The starting design was a 94-residue minibinder set against a largely helical surface of the chemotaxis sensor kinase CheA from Stigmatella. All structures and changes in binding described here were computed, not measured.

Target sequence: MGTKDDEVLQEFLQESRDNLAPFEEGLPRLEGEPPSPQLLMDLYRYIHNVKGACGFLRFGGLETLARAGEELLELARQQRLVLAPGHRAALGALAQTLRQGLERIEATGSEAGADDAELLSRLRKLQEGASPAAPASARAPAPQGRS

Starting design: MSREEKIRRLLEIVERGARGEEVEPERPVSGVDDALPEEVKDLIVKVFMSEGMSEAEARFAAFRNQPALEAAAYELDDEELEEVARRLRERLAR

Predicted starting complex, target first:
Amino acid sequence: MGTKDDEVLQEFLQESRDNLAPFEEGLPRLEGEPPSPQLLMDLYRYIHNVKGACGFLRFGGLETLARAGEELLELARQQRLVLAPGHRAALGALAQTLRQGLERIEATGSEAGADDAELLSRLRKLQEGASPAAPASARAPAPQGRS
Amino acid sequence: MSREEKIRRLLEIVERGARGEEVEPERPVSGVDDALPEEVKDLIVKVFMSEGMSEAEARFAAFRNQPALEAAAYELDDEELEEVARRLRERLAR
Repeated sequence: MGTKDDEVLQEFLQESRDNLAPFEEGLPRLEGEPPSPQLLMDLYRYIHNVKGACGFLRFGGLETLARAGEELLELARQQRLVLAPGHRAALGALAQTLRQGLERIEATGSEAGADDAELLSRLRKLQEGASPAAPASARAPAPQGRS
Repeated sequence: MSREEKIRRLLEIVERGARGEEVEPERPVSGVDDALPEEVKDLIVKVFMSEGMSEAEARFAAFRNQPALEAAAYELDDEELEEVARRLRERLAR
């Protein structure tokens, strides 16, 4: 791996870890009370950023895992899903699995070496409890009246 | 803002990123959707590479500009995003 590629990889690792840390810190705050919209937005944003970095850098396995967690949080943001302890546990496992993937990338340059199928199945199964989508697909006309 | 102005804003972010800038989104990102189609993401990476970046550099530059690109793309409908893709393809063909 060339010197420029090493610098890019180090920035990717740093940025991804900078997003995972507050994601992990925010997970206990899901306990005990309905989470605030801001907490859900923050968690969504952190995992969205990790997903984006993995996707652009072609770490597709980690991207797929991050997407599944992102989708779970989006359902919660849309109020289509109430997060329960099982959801929090799966999101914690996601963060840990993403960290382990970053460590493999740091050590070898590749995400290969883990089978994450069970975690992915957990995250996807948890999404199946969501209520049907609201009519969010409609792009409304301008919300203001006349002009 | 007109549809042409919205399209041009997104394309300008791409051109600034191609020159090595990290563009700040004009507004805080809220209600974040995956607003960039995969084809548009791929085209942006190719544009960055056409300006001399390695693939790794181009992919990371696209990631660093993702907040601005997504904020701009969020304001576009599907037809407008198809027009963005068409213009990026034309740029790459020259």

The binder's third helix supplied most of the interface. Its Ala56 and Phe60 lay against target Val8, while Arg59, Ala62, Phe63 and Gln66 gathered around target Phe56, joined by Lys41 from the second helix. Binder Arg64 formed a salt bridge with target Glu15, and binder Gln66 and Glu70 hydrogen-bonded to target His48. In a binder loop, Val32 made a backbone hydrogen bond to target Tyr44, and Asp34 paired with target Lys51.

## Trial 1: R59K and Q66R

In silico, R59K with Q66R sharply lowered affinity relative to the starting design, the initial baseline. Binder Arg59 had hydrogen-bonded to the backbone of target Phe56, and binder Gln66 to target His48. The variant could not be placed reliably on the target, and this trial alone could not divide the loss between the replacements.

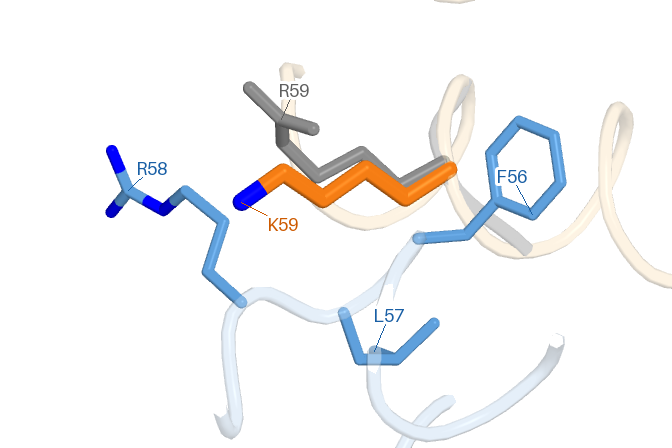
R59K laid onto the earlier design's pose, with the old side chain in gray, the new one in orange, and target Phe56, Leu57 and Arg58 in blue. These views use one predicted model apiece and draw its polar contacts as dashes; only those that persist from model to model count as bonds in the text.

## Trial 2: F60K

Our model estimated that F60K greatly diminished binding. Binder Phe60 had rested against target Val8, Glu11 and Phe12. No dependable pose emerged for the variant, but a flexible, charged lysine was probably a poor substitute for an aromatic ring on this mostly hydrophobic patch.

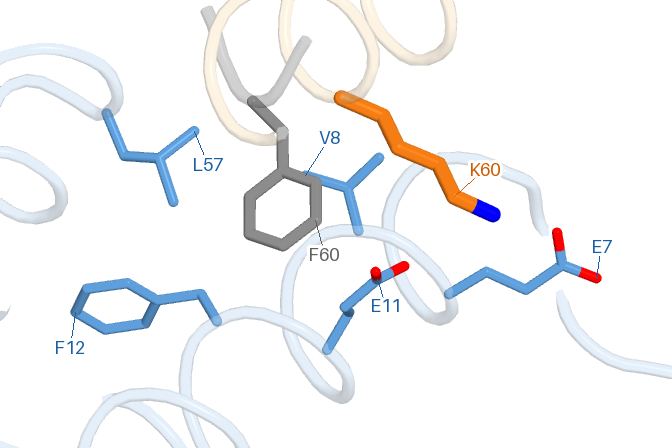
F60K beside target Glu7, Val8, Glu11, Phe12 and Leu57.

## Trial 3: F63V

Against the target, the F63V variant was predicted to perform worse than the baseline. Binder Phe63 had covered target Glu15, Asn49, Gly52, Ala53 and Phe56. Glycine and alanine leave room on a helix surface for a large side chain, and valine may have been too short to fill it, although the variant's placement was uncertain.

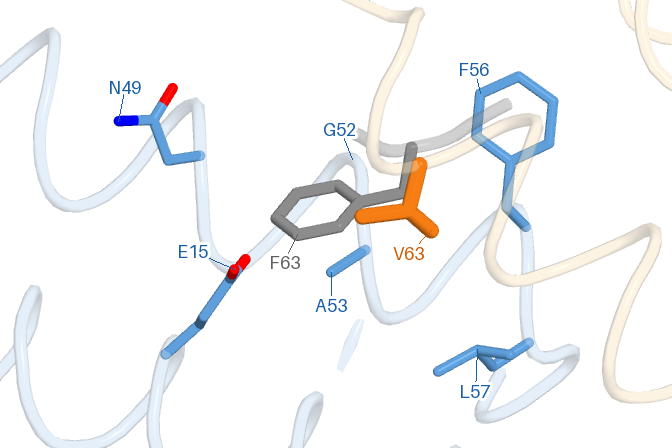
F63V among target Glu15, Asn49, Gly52, Ala53 and Phe56.

## Trial 4: D33S

For D33S, the computed verdict was an improved binder. Asp33, in the binder loop, had made no stable contact, whereas serine hydrogen-bonded to target Lys51 and Glu70. Its neutral hydroxyl can both donate and accept hydrogen bonds, which plausibly suited this oppositely charged pair better than a carboxylate that the glutamate would repel. D33S was carried forward into the baseline.

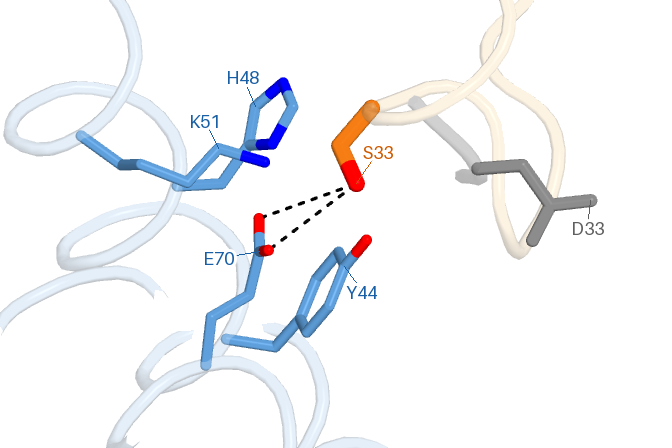
D33S near target Tyr44, His48, Lys51 and Glu70, with the old binder laid onto the new pose.

## Trial 5: A62W

A62W was expected to lower affinity substantially relative to the new baseline. The methyl group of binder Ala62 had sat directly against target Phe56. Tryptophan probably overcrowded that spot, though the model found no convincing arrangement of the complex in which to check this.

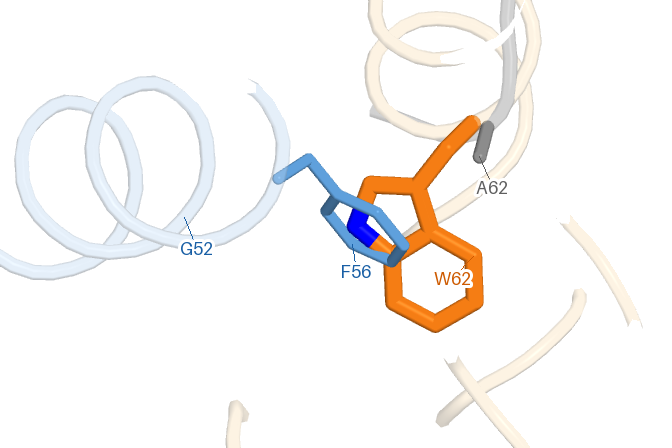
A62W laid onto the earlier design's pose, beside target Gly52 and Phe56.

## Trial 6: R59D

By our model's estimate, R59D severely weakened binding. Besides its backbone hydrogen bond, binder Arg59 had lain along target Phe56, Leu57 and Arg58, close to the positive charge of the last. Aspartate could in principle attract that charge, but the variant had no well-defined pose. The reach and packing of arginine apparently mattered more than relief of the repulsion.

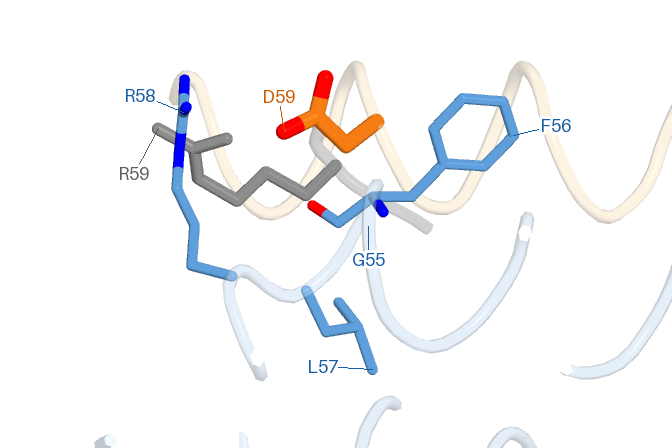
R59D beside target Gly55, Phe56, Leu57 and Arg58.

## Trial 7: R59K

The variant carrying R59K alone performed far worse than the baseline in the prediction. Lysine preserved the charge, yet the binder could not be positioned with confidence. This suggested that arginine's flat guanidinium group was needed to bond to the backbone of target Phe56 and pack alongside it. R59K could thus have sufficed to cause the loss in trial 1.

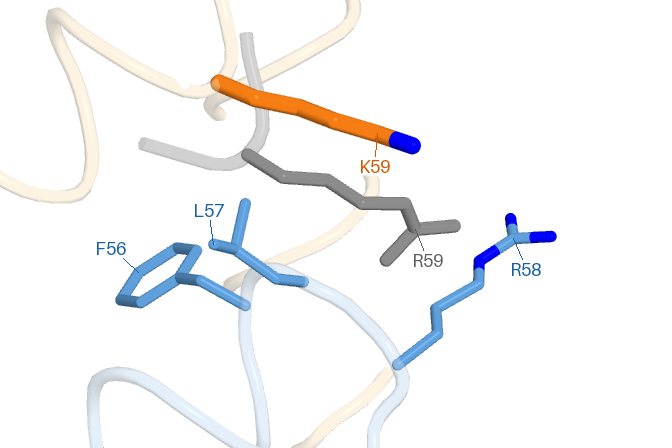
R59K beside target Phe56, Leu57 and Arg58.

## Trial 8: A62M and R64H

The modelled verdict on A62M with R64H was a heavily impaired binder. Methionine added bulk where binder Ala62 had met target Phe56, and histidine, shorter and mostly neutral, was unlikely to maintain the salt bridge from binder Arg64 to target Glu15. Either replacement could have been responsible, and the pose was too uncertain to offer clues.

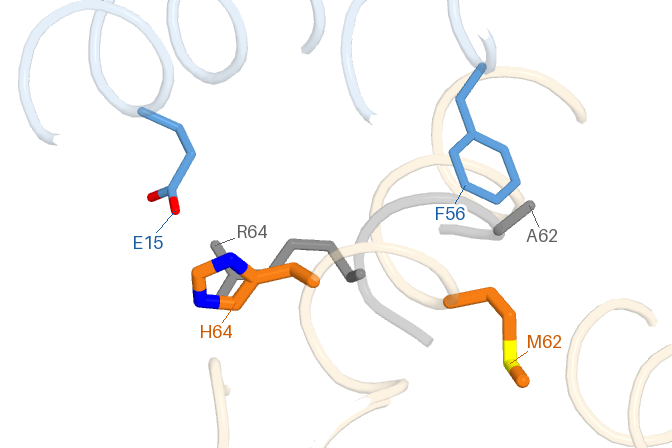
R64H and A62M with target Glu15 and Phe56.

## Trial 9: Q66S

In silico, Q66S reduced affinity for the target. Serine still touched target Phe56 but lacked the hydrogen bond that binder Gln66 had made to target His48, presumably because it was too short. Binder Glu70 also lost its bond to that histidine, so the cost may have extended beyond the replaced residue.

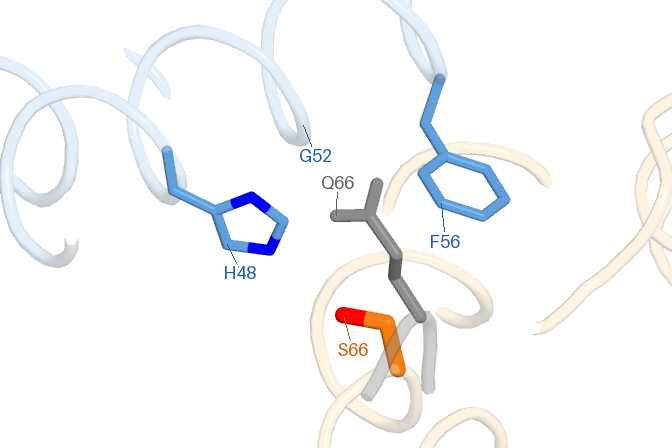
Q66S near target His48, Gly52 and Phe56.

## Trial 10: E38I

Our model estimated that E38I diminished binding. Glu38, in the binder's second helix, had been near the like charge of target Glu63, whereas isoleucine made no lasting contact. Removing a repulsion might have been expected to help, so the contacts did not explain this result.

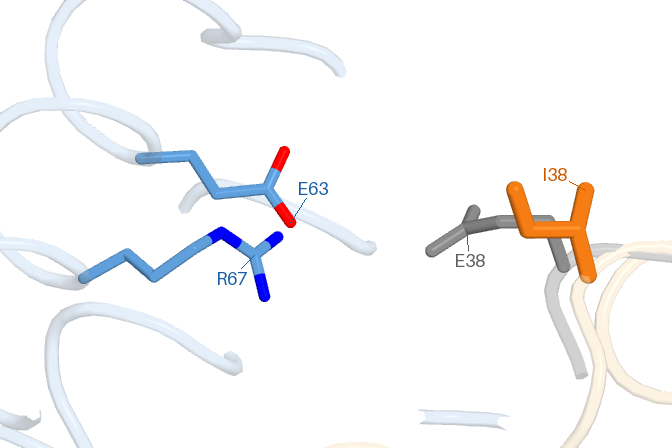
E38I near target Glu63 and Arg67.

## Trial 11: D42E and F63Y

The variant combining D42E and F63Y was predicted to perform far better than the baseline. In the binder's second helix, Glu42 kept the salt bridge that aspartate had made with target Arg58. Binder Tyr63 retained the ring's packing against target Gly52, Ala53 and Phe56, and touched Asn49 where the baseline's phenylalanine had touched Glu15. Elsewhere, binder Ser30 met target Met41, and binder Glu57 gained a salt bridge with target Lys4. The longer acid or the added hydroxyl may have improved the fit, but neither was tested alone. Both entered the baseline.

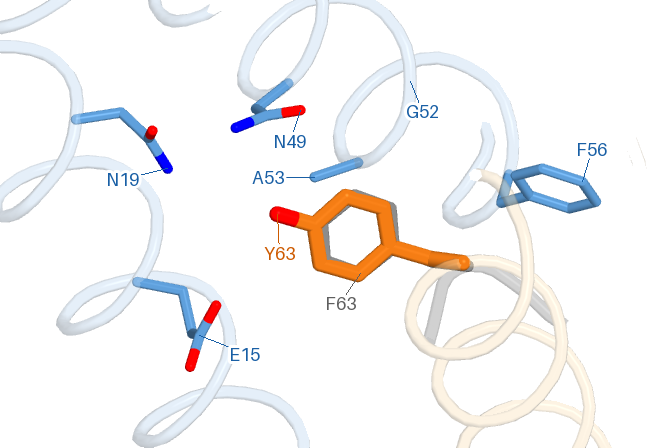
F63Y among target Glu15, Asn19, Asn49, Gly52, Ala53 and Phe56.

## Trial 12: P67Y

P67Y was judged computationally to give an improved binder. Pro67, in the binder's third helix, had no persistent contact, while tyrosine lay against target His48 and Asn49 and hydrogen-bonded to the latter. Binder Arg64 gained a salt bridge with target Glu11, although binder Gln66 lost its packing against target Phe56. The new contacts probably helped, as may the removal of a proline from a helix. P67Y was retained.

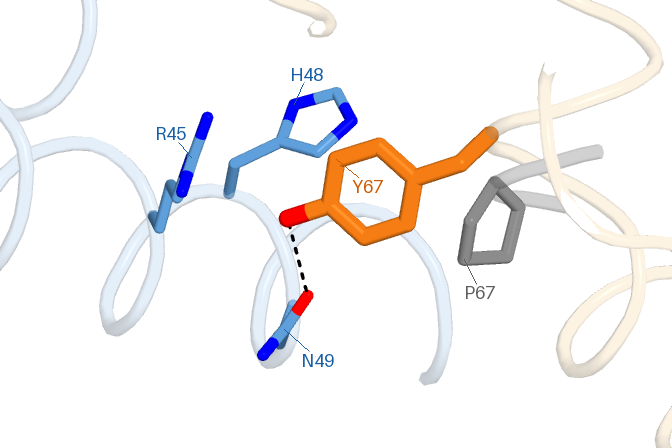
P67Y beside target Arg45, His48 and Asn49.

## Trial 13: Y63N

Y63N was expected to lower affinity steeply. In the baseline, binder Tyr63 hydrogen-bonded to target Glu15 and packed against it, Asn49, Gly52, Ala53 and Phe56. Asparagine reached only target Ala53 and Phe56, bonding to the backbone of the former. Neither that bond nor new contacts from binder Val29 to target Tyr44 and His48 compensated. As with F63V, the likely cause was loss of the ring.

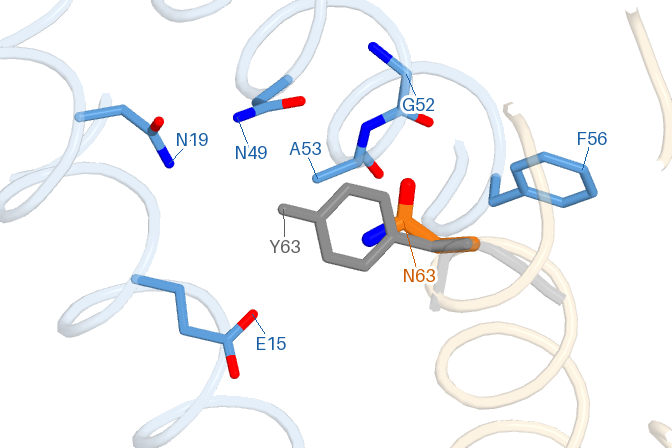
Y63N among target Glu15, Asn49, Gly52, Ala53 and Phe56.

## Trial 14: R59K and Q66R

Our model estimated that R59K with Q66R, now applied to the updated baseline, greatly diminished binding. Binder Lys59 stayed against target Leu57 and the like-charged Arg58, but lost arginine's hydrogen bond and packing with target Phe56. Binder Gln66 had only grazed the target, and Arg66 found no steady partner. The binder shifted, breaking the hydrogen bonds from its Ser30 to target Arg77 and from its Ser33 to target Lys51 and Glu70. Trial 7 pointed to R59K as a likely cause, leaving the role of Q66R unresolved.

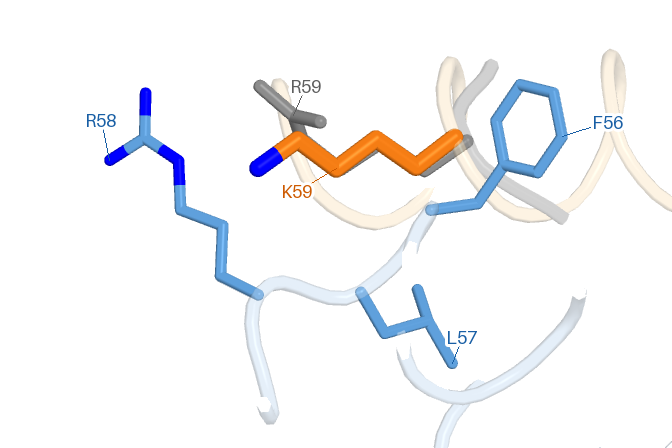
R59K with target Phe56, Leu57 and Arg58.

## Trial 15: F60R and E70N

The variant with F60R and E70N was predicted to fare far worse than the baseline. Binder Arg60 formed a salt bridge with target Asp5 and still touched Val8, but gave up the ring's contacts with target Glu11 and Phe12. Binder Asn70 lacked the glutamate's hydrogen bond to target His48. The pose again moved, and binder Ser30 and Ser33 lost their hydrogen bonds. The result echoed F60K, although the two replacements could not be separated.

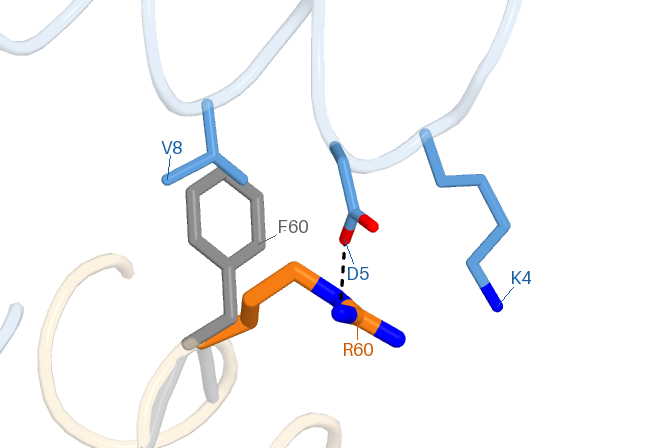
F60R near target Lys4, Asp5 and Val8, with the old binder laid onto the new pose.

## The best design and the target's preferences

The best design was that of trial 12, which carried D33S, D42E, F63Y and P67Y. It was predicted to bind far better than the starting design, and its interface was modelled with confidence.

Final design: MSREEKIRRLLEIVERGARGEEVEPERPVSGVSDALPEEVKELIVKVFMSEGMSEAEARFAAYRNQYALEAAAYELDDEELEEVARRLRERLAR

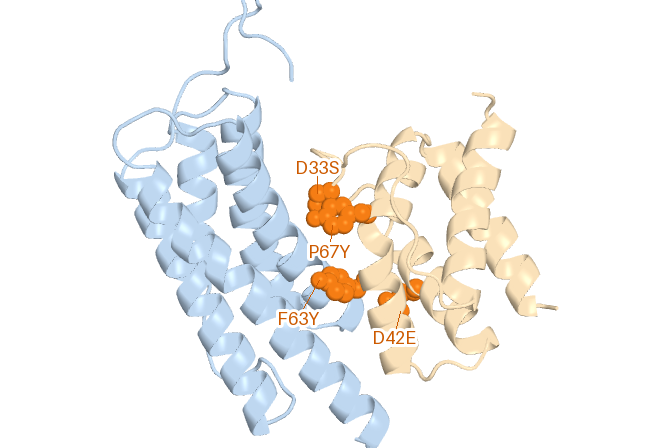
The whole final complex, with the target in pale blue, the binder in pale orange and the side chains that differ from the start as orange spheres.

The predictions favored an interface carried by the binder's third helix. It had arginine at position 59 to engage the backbone of target Phe56, phenylalanine at 60 to cover target Val8 and Phe12, and a small alanine at 62 beside target Phe56. An aromatic ring at 63 spanned target Gly52 and Ala53, and tyrosine at 67 extended the contact to target His48 and Asn49.

Around this core, the preferred binder had serine at 33 for target Lys51 and Glu70, glutamine over serine at 66, and glutamate over isoleucine at 38. Binder Glu42, Arg64 and Glu70 supplied polar partners for target Arg58, Glu15 and His48, respectively, though their individual contributions were not isolated. The predictions argued against bulk at binder position 62, positive charge at 60, small side chains at 63, and exchanging Arg59 for aspartate or even lysine.